# Mutating an antibody Fv against formate dehydrogenase

The target was formate dehydrogenase from an Actinomycetota bacterium, possibly a single domain of it.

Target sequence: MMFWQGFDVDVNVLIMMIQQIEKNVPNHGDVAEKIAGHIESFWAPAMRTQLYNYVSTHRSEFGFEIQQAIDLLHAKAKA

Starting Fv, with each chain numbered sequentially: VH: EVQLQESGTELVKPGASVKISCKASGYISSFDFMHWVKQRPEQGLEWIGYIVPVFDYAKYNEKFKVKATLTADQSSSTAYMQLNSLTSEDSAVYFCKRSNFGRGNIEYWGQGTTLTVSS VL: DIELTQSPSSLSASLGGKVTITCKASQDINDVLGWYQHKPGKGPRLLIHYASNLQPGIPSRFRGSGSGRDYSFSISNLEGGDIATYYCLQQQRGSTFGGGTKLEIK

The predicted pose of the binder on its target:
């Protein structure tokens, strides 16, 4: 699906979105996988890349589940 | 069905402030962005900024960062734009737009609010 | 800032004819360009997104093309309902509208 990537989404909004997703995912031991699955299904590639680049250089700002989710997404993109 | 309803036409004096509203039908999610666009009859369209109501987070076109203040009330599904220190350059039609980024390319537009700044 | 130079500023054409509008960006915008139709008393309507993709419900007689800095929009088989002002919009970096094209049909 071609996403209308025609509005410039502030990375701060992307950060708030992923933190809200994390808060809303029930903890059944698969939080990181559910976060990664949501991003893969609903976020445009440009948004995923922007988030990955930010988290990779600011890891201490994020909890373990978000860090793992981003690593899962990055590993899938390279496979 | 009407998805966005803007407040009515405004006639104001230079130097005053005005607050125009944009009421969305239905529930606003964290993926909903409320944009504002300025239209002057002979100069076309300019993007002002957006607010994400769930996060109360606004992003502005630098040109409008001092002129405009974007707010929202989630409980009433209403976005607001306040314009300060009005001059004749602010006379325009102002549109709100609702986009839901998580649902692809869907967007809705308000009917426009005409603002006239006169002495 | 990315500037969009939209040409022409106005057009007059016949029913059933074809018109072409161009939009040139001051730098590469990677196809992140939309085309809008605006009629008085209504909000703008998105016709084409990402340079060439029709929005749902938009007839195929509306067409967008181009790449890089140079983009085109055309309307074939012109109808009276096509009387409007048309705008390009880039969103690669910020948001910038073109100057608009007023279309009249005689």
């Amino acid at each position: 699906m071609m996403f209308w990537q025609g509005f410039d989404v502030d990375v701060n909004v992307l950060i708030m979105m992923i933190q809200q997703i994390e808060k809303n995912v029930p903890n059944h031991g698969d939080v990181a996988e559910k976060i990664a699955g949501h991003i893969e299904s609903f976020w445009a590639p440009a948004m995923r890349t922007q988030l990955y680049n930010y988290v990779s250089t600011h890891r201490s700002e994020f909890g373990f589940e978000i860090q793992q989710a981003i690593d899962l997404l990055h590993a899938k993109a390279k496979a | 069905e009407v998805q966005l309803q803007e407040s009515g036409t405004e006639l104001v004096k230079p130097g005053a402030s005005v607050k125009i509203s944009c009421k969305a039908s239905g529930y606003i999610s964290s993926f909903d962005f409320m944009h504002w666009v300025k239209q002057r009859p002979e100069q076309g369209l300019e993007w002002i900024g957006y607010i994400v109501p769930v996060f109360d987070y606004a992003k502005y076109n630098e040109k409008f960062k001092v002129k405009a203040t974007l707010t929202a009330d989630q409980s009433s599904s209403t976005a607001y734009m306040q314009l300060n220190s009005l001059t004749s350059e602010d006379s325009a039609v102002y549109f709100c737009k609702r986009s839901n980024f998580g649902r692809g390319n869907i967007e809705y537009w308000g009917q426009g609010t005409t603002l006239t700044v006169s002495s | 800032d990315i500037e969009l130079t939209q040409s022409p500023s106005s057009l007059s054409a016949s029913l059933g004819g074809k018109v072409t509008i161009t939009c040139k960006a001051s730098q590469d915008i990677n196809d992140v360009l939309g085309w809008y139709q605006h009629k008085p008393g209504k909000g703008p309507r998105l016709l084409i997104h990402y340079a060439s993709n029709l929005q749902p419900g938009i007839p195929s007689r509306f067409r967008g093309s181009g790449s890089g800095r140079d983009y085109s929009f055309s309307i074939s088989n012109l109808e009276g309902g096509d009387i409007a002002t048309y705008y390009c919009l880039q969103q690669q970096r910020g948001s910038t509208f073109g100057g608009g094209t007023k279309l009249e049909i005689k």

All structures and effects on binding described here are a prediction model's presumably reasonable guesses, and none was measured.

## The heavy loops and the target helices

The first mutant carried heavy p.Ser30Phe + p.Phe31Trp + p.Tyr50Ala and light p.Tyr50Phe. Heavy Ser30 had grazed target Met17 and Gln20, heavy Phe31 lay against target Met17 and His38, and heavy Tyr50 hydrogen-bonded to the target Asp10 backbone. Light Tyr50 touched target Met2. The combination was expected to reduce affinity, so the starting design remained the template, the best design so far. No reliable pose emerged, but alanine could not have kept the hydrogen bond.

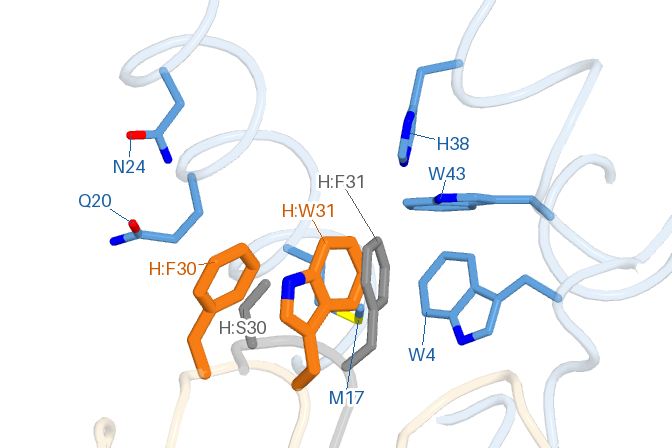
Heavy p.Ser30Phe + p.Phe31Trp near target Met17, Gln20 and His38, with old side chains gray, new ones orange and target residues blue. Dashes in these pictures mark polar contacts in a single prediction; a bond that most other predictions lack is treated as absent in the text.

Next came heavy p.Phe31Leu + p.Tyr50Phe + p.Phe55Tyr + p.Ser99Gly. Positions 31 and 50 had the contacts just described, while heavy Phe55 covered target Met16, Met17 and Gln20, and heavy Ser99 brushed target Phe7. These mutations were expected to reduce affinity greatly and were dropped. The binder's placement became uncertain, perhaps partly because heavy position 50 again lost its hydroxyl.

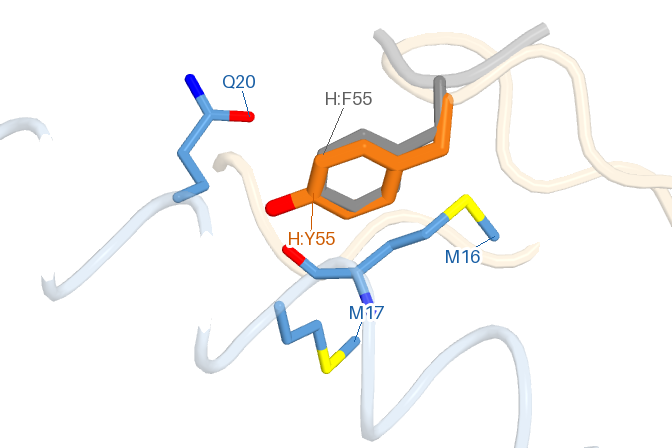
Heavy p.Phe55Tyr, laid onto the template's pose, beside target Met16, Met17 and Gln20.

Heavy p.Ser99Gly + p.Phe101Ile removed the serine near target Phe7 and a ring that rested on target Phe7, Val9 and Met47. Affinity was expected to stay about the same, and the template stood. Heavy Gly99 made no consistent contact, while heavy Ile101 met target Met17 and Met47, apparently trading one hydrophobic fit for another.

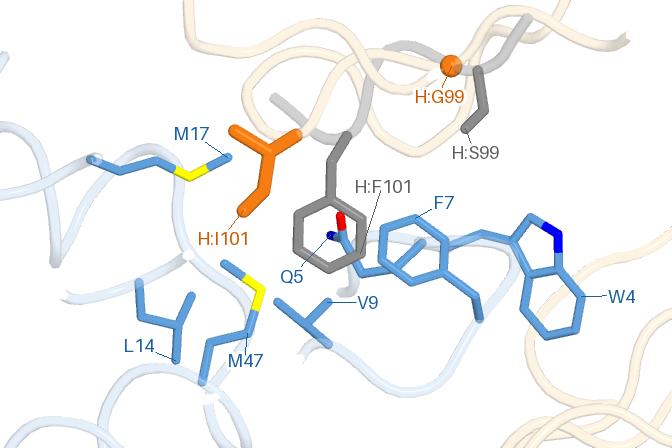
Heavy p.Ser99Gly + p.Phe101Ile among target Phe7, Val9, Met17 and Met47.

In heavy p.Tyr57Trp + p.Gly102Met, the original tyrosine had hydrogen-bonded to target Asp10 and Asn12 and packed against both, along with Val13 and Met16. The glycine had skimmed target Phe42. The pair was expected to reduce affinity sharply and was discarded. No dependable complex was modelled; a bulkier ring without the hydroxyl may have fitted the partly polar site poorly.

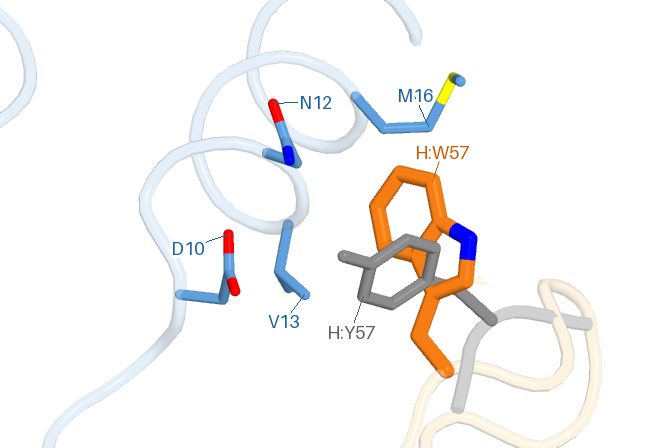
Heavy p.Tyr57Trp beside target Asp10, Asn12, Val13 and Met16.

## CDR-H3 and the surrounding contacts

Heavy p.Ser99Val + p.Gly102Asp + p.Gly104Pro replaced small residues that only grazed target Phe7, Phe42 and Phe3, respectively. This mutant was expected to enhance affinity and became the template. Heavy Val99 packed against target Phe7, heavy Asp102 hydrogen-bonded to target His38, and heavy Pro104 lay on target Phe3 and Phe42. Heavy Ser30 also settled against target Gln20, although heavy Phe31 left target His38 and heavy Phe55 left target Gln20. Fuller packing and a stiffer loop probably helped, but no one mutation could be credited.

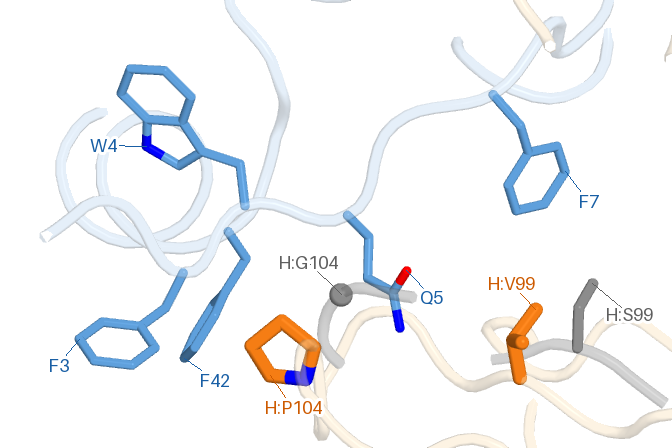
Heavy p.Ser99Val + p.Gly104Pro near target Phe3, Phe7 and Phe42.

Heavy p.Ser30Phe was then paired with light p.Arg93Lys. The serine lay against target Gln20, and the arginine was at the fringe of target Asp8. With affinity expected to be essentially unchanged, neither was kept. Heavy Phe30 spread across target Met17, Gln20 and Ile21, while light Lys93 stayed peripheral. The contacts did not explain why extra packing brought no benefit.

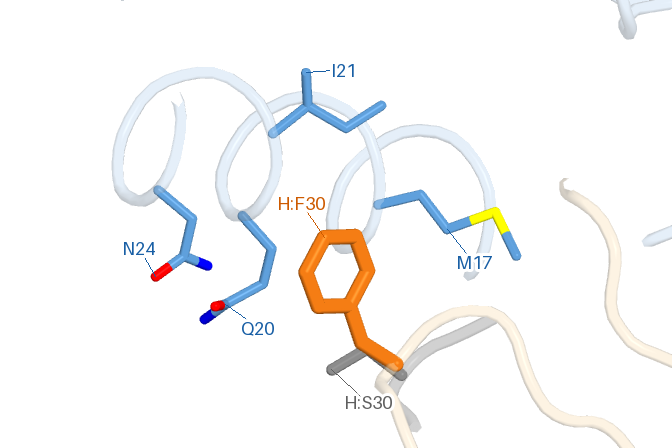
Heavy p.Ser30Phe beside target Met17, Gln20 and Ile21.

Another mutant combined heavy p.Tyr50Met + p.Tyr57Thr with light p.Asn53Tyr + p.Arg93Thr. Both heavy tyrosines hydrogen-bonded to target Asp10, with heavy Tyr50 also touching target Phe7 and heavy Tyr57 covering target Asn12, Val13 and Met16. Light Asn53 contacted target Met2, and light Arg93 brushed target Asp8. The set was expected to reduce affinity severely and was rejected. It gave no trustworthy pose, plausibly because both rings around target Asp10 disappeared together.

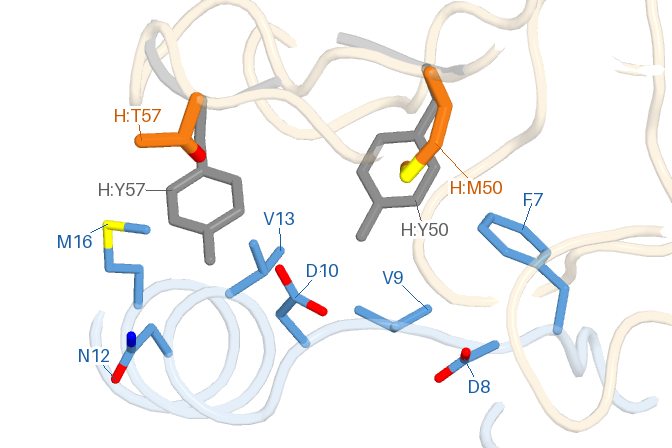
Heavy p.Tyr50Met + p.Tyr57Thr, laid onto the template's pose, around target Phe7, Asp10 and Val13.

Heavy p.Asp102Trp + p.Asn105Ile and light p.Gln91Leu followed. The aspartate had bonded to target His38 and the asparagine had touched target Phe3. The glutamine had packed on target Phe7 and shared a backbone hydrogen bond with target Asp8. The mutations were expected to reduce affinity, leaving the template in place. Heavy Trp102 lay on target Ile21 and His38, heavy Ile105 grazed target Trp4, and light Leu91 moved to target Trp4 and Gln5. Light Gly94 also lost its backbone bond to target Asp8. The new hydrophobic contacts apparently did not repay the lost hydrogen bonds.

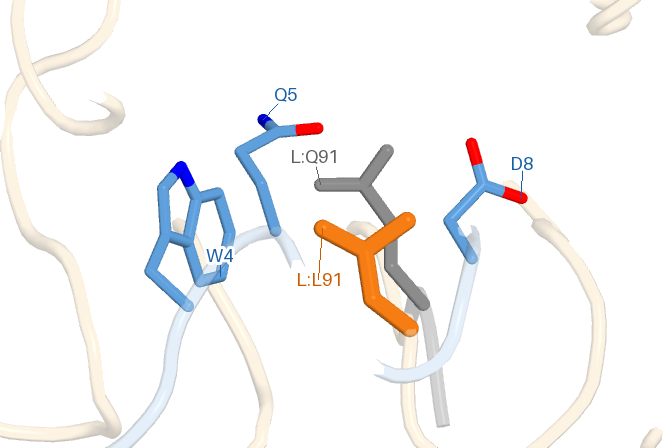
Light p.Gln91Leu near target Trp4, Gln5 and Asp8, with the old binder laid onto the new pose.

Heavy p.Phe33His + p.Asp102Asn altered the ring covering target Phe7, Val9, Val13 and Met17, together with the partner of target His38. This pair was expected to reduce affinity and was not retained. The pose shifted: heavy His33 only skimmed target Val13, and heavy Asn102 bonded to the backbone of target Phe42 and Ala44 while touching Met47. Heavy Tyr50 lost its bond to target Asp10. A polar histidine probably suited the hydrophobic patch poorly, though losing the aspartate's charge may also have mattered.

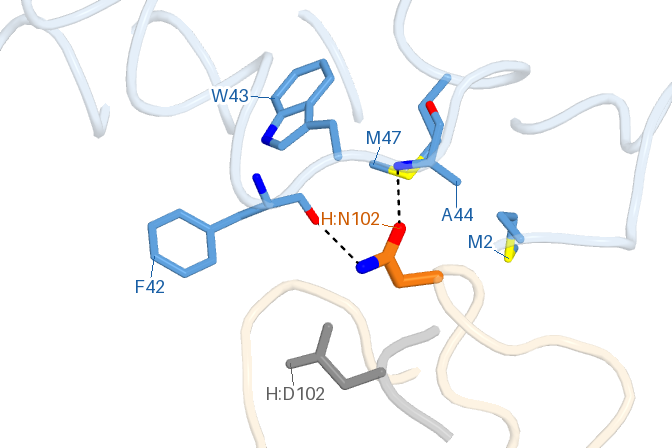
Heavy p.Asp102Asn near target Phe42, Ala44 and Met47, with the old binder laid onto the new pose.

## The hydrophobic surface from target Phe7 to Ile21

In heavy p.Phe31Leu + p.His35Asn, the outgoing phenylalanine touched target Met17 and Ile21, and the histidine touched target Phe7. The mutant was expected to reduce affinity greatly and was set aside. Its pose could not be established, but two smaller side chains may have left this surface poorly covered.

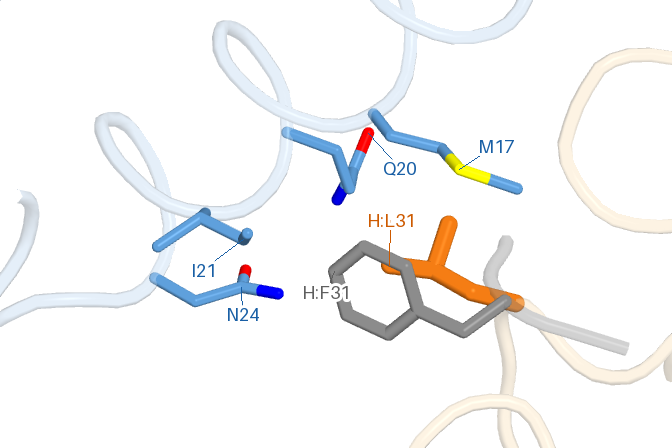
Heavy p.Phe31Leu beside target Met17, Gln20 and Ile21.

Heavy p.Ser30Phe + p.Ile106Pro changed the serine against target Gln20 and an isoleucine that just reached target Gln5. Expected to enhance affinity, this mutant became the new template. Heavy Phe30 covered target Gln20 and Ile21, and heavy Pro106 packed on target Gln5. Heavy Phe31 regained target His38 but left Met17, and heavy Pro104 left target Phe42. Because heavy Phe30 had brought no gain alongside light Lys93, the proline may have contributed, perhaps by shaping CDR-H3.

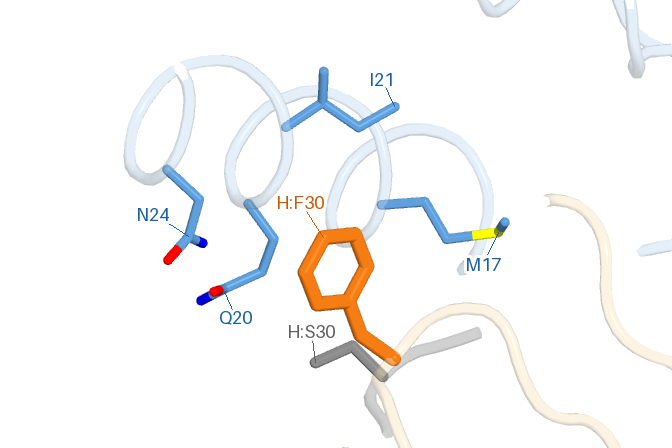
Heavy p.Ser30Phe near target Met17, Gln20, Ile21 and Asn24.

The next mutant bore heavy p.Tyr50Glu + p.Phe101Tyr + p.Arg103Gln and light p.Gly94Met. Heavy Tyr50 still engaged target Phe7 and Asp10. Heavy Phe101 now touched target Gln5, Phe7, Met17 and Met47, with its backbone bonded to target His38. Heavy Arg103 grazed target Phe42, and the light Gly94 backbone bonded to target Asp8. The mutations were expected to reduce affinity drastically and were dropped. No credible pose remained; a glutamate near the acidic target Asp8 and Asp10 was one possible cause.

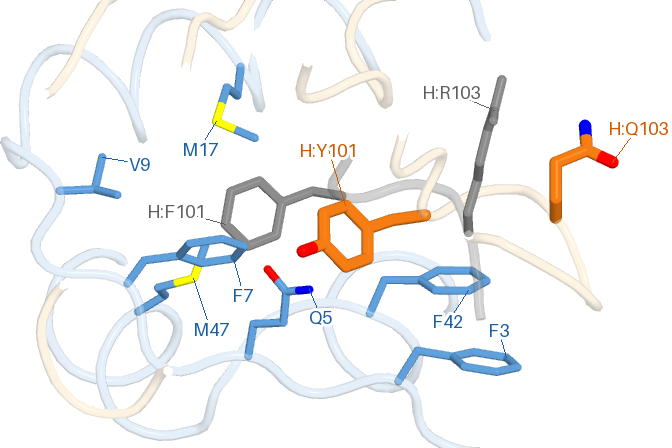
Heavy p.Phe101Tyr + p.Arg103Gln among target Phe7, Met17, Phe42 and Met47.

Heavy p.Phe55Lys + p.Arg103Ile replaced the ring over target Met16, Met17 and Gln20 and the arginine at the edge of target Phe42. They were expected to reduce affinity, so the template was unchanged. Heavy Lys55 retained only target Met16, heavy Ile103 stayed marginal, and heavy Phe30 lost target Ile21. A flexible, charged side chain was probably a poor cover for the methionines.

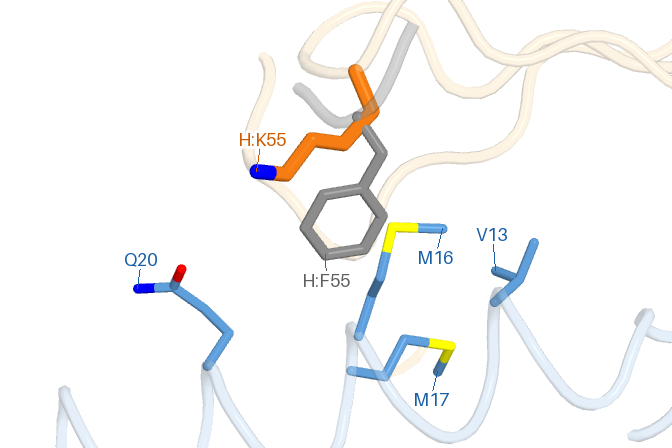
Heavy p.Phe55Lys beside target Met16, Met17 and Gln20.

Heavy p.Tyr50His + p.Phe55Ile + p.Phe101Ile and light p.Arg93Thr changed the residues facing target Asp10, Met16, Met47 and, more loosely, Asp8, respectively. This mutant was expected to reduce affinity substantially and was discarded. No convincing pose was found. Heavy Ile101 had been tolerated on an earlier template, so heavy positions 50 and 55 were the likelier causes.

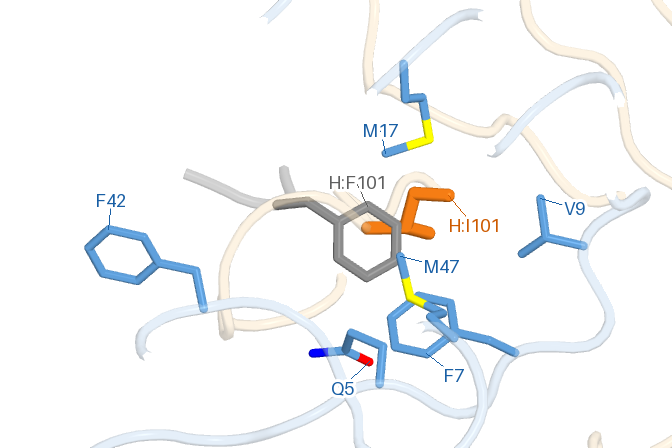
Heavy p.Phe101Ile among target Phe7, Val9, Met17 and Met47.

## The CDR-H3 tip and the acidic target loop

Heavy p.Phe101Leu + p.Arg103Thr was combined with light p.Asn30Asp + p.Arg93Lys. The phenylalanine sat among target Gln5, Phe7, Met17 and Met47. The heavy and light arginines brushed target Phe42 and Asp8, respectively, and the asparagine had no persistent contact. Together, the mutations were expected to enhance affinity, and all entered the template. Heavy Leu101 kept target Met17 and the backbone bond to target His38, the other mutated residues remained peripheral, and heavy Val52 came against target Val13. These contacts offered no clear explanation for the gain.

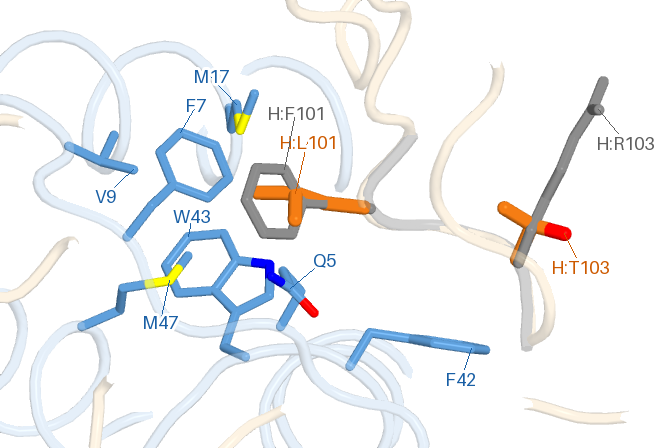
Heavy p.Phe101Leu + p.Arg103Thr near target Met17, Phe42 and Met47.

Heavy p.Tyr57Phe + p.Pro104Ser + p.Glu107Asp was tested with light p.Gly94Asp. The tyrosine hydrogen-bonded to target Asp10, the proline lay on target Phe3, the glutamate grazed target Gln5, and the glycine backbone bonded to target Asp8. The mutant was expected to reduce affinity and was not adopted. Heavy Phe57 kept most of the packing but lost the hydrogen bond. Heavy Ser104 still touched target Phe3, while heavy Asp107 had no stable contact. Light Asp94 kept its backbone bond but put a negative charge beside target Asp8. Heavy Lys59 also lost its salt bridge to target Asp10, and heavy Leu101 its bond to target His38. Repulsion and a weakened polar network were likely contributors.

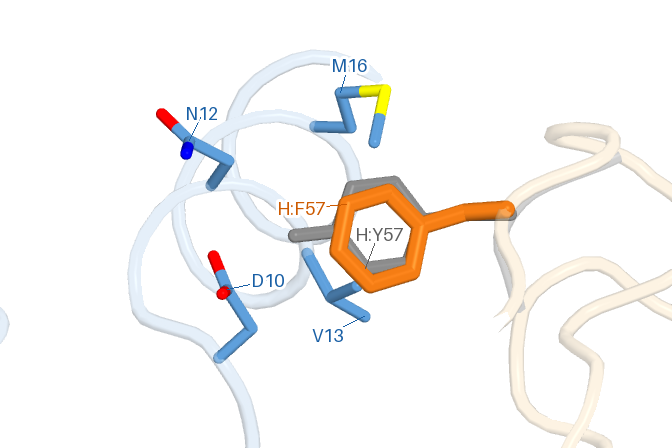
Heavy p.Tyr57Phe beside target Asp10, Asn12, Val13 and Met16.

## The interface as a whole

The best design carried heavy p.Ser30Phe + p.Ser99Val + p.Phe101Leu + p.Gly102Asp + p.Arg103Thr + p.Gly104Pro + p.Ile106Pro and light p.Asn30Asp + p.Arg93Lys. It was expected to enhance affinity greatly over the starting Fv, although its modelled interface was only moderately confident.

Final sequence: VH: EVQLQESGTELVKPGASVKISCKASGYISFFDFMHWVKQRPEQGLEWIGYIVPVFDYAKYNEKFKVKATLTADQSSSTAYMQLNSLTSEDSAVYFCKRVNLDTPNPEYWGQGTTLTVSS VL: DIELTQSPSSLSASLGGKVTITCKASQDIDDVLGWYQHKPGKGPRLLIHYASNLQPGIPSRFRGSGSGRDYSFSISNLEGGDIATYYCLQQQKGSTFGGGTKLEIK

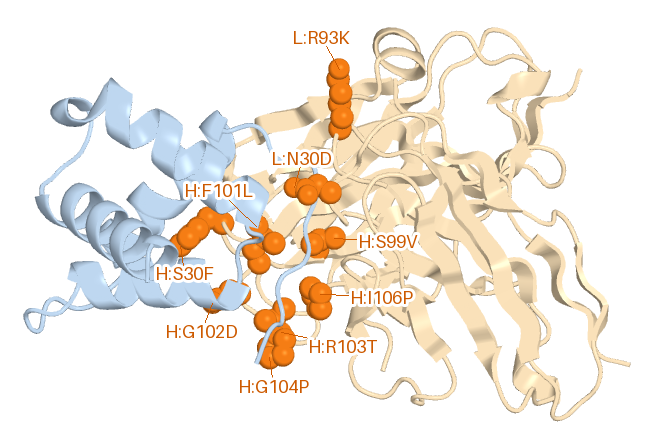
The final complex, with the target pale blue, the binder pale orange and side chains that differ from the start shown as orange spheres.

The predictions favored aromatic cover for the target surface running from Phe7 through Val13 and Met17 to Ile21. Heavy Phe31, Phe33, His35 and Phe55 supplied it, with Phe30 at the edge. The acidic target loop at Asp8 and Asp10 was best served by the hydroxyls of heavy Tyr50 and Tyr57, the positive charge of heavy Lys59, and backbone bonds from light Gln91 and Gly94.

In heavy CDR-H3, the favored pattern was a compact hydrophobic residue at 99, an aspartate at 102 facing target His38, and prolines at 104 and 106. Heavy position 101 accepted an aliphatic residue in place of its ring.

The predictions argued against replacing heavy Tyr50 or Tyr57, putting smaller or more polar residues on the hydrophobic surface, and adding negative charge near target Asp8 or Asp10. Because every mutant carried several mutations, these preferences for individual positions remained inferences.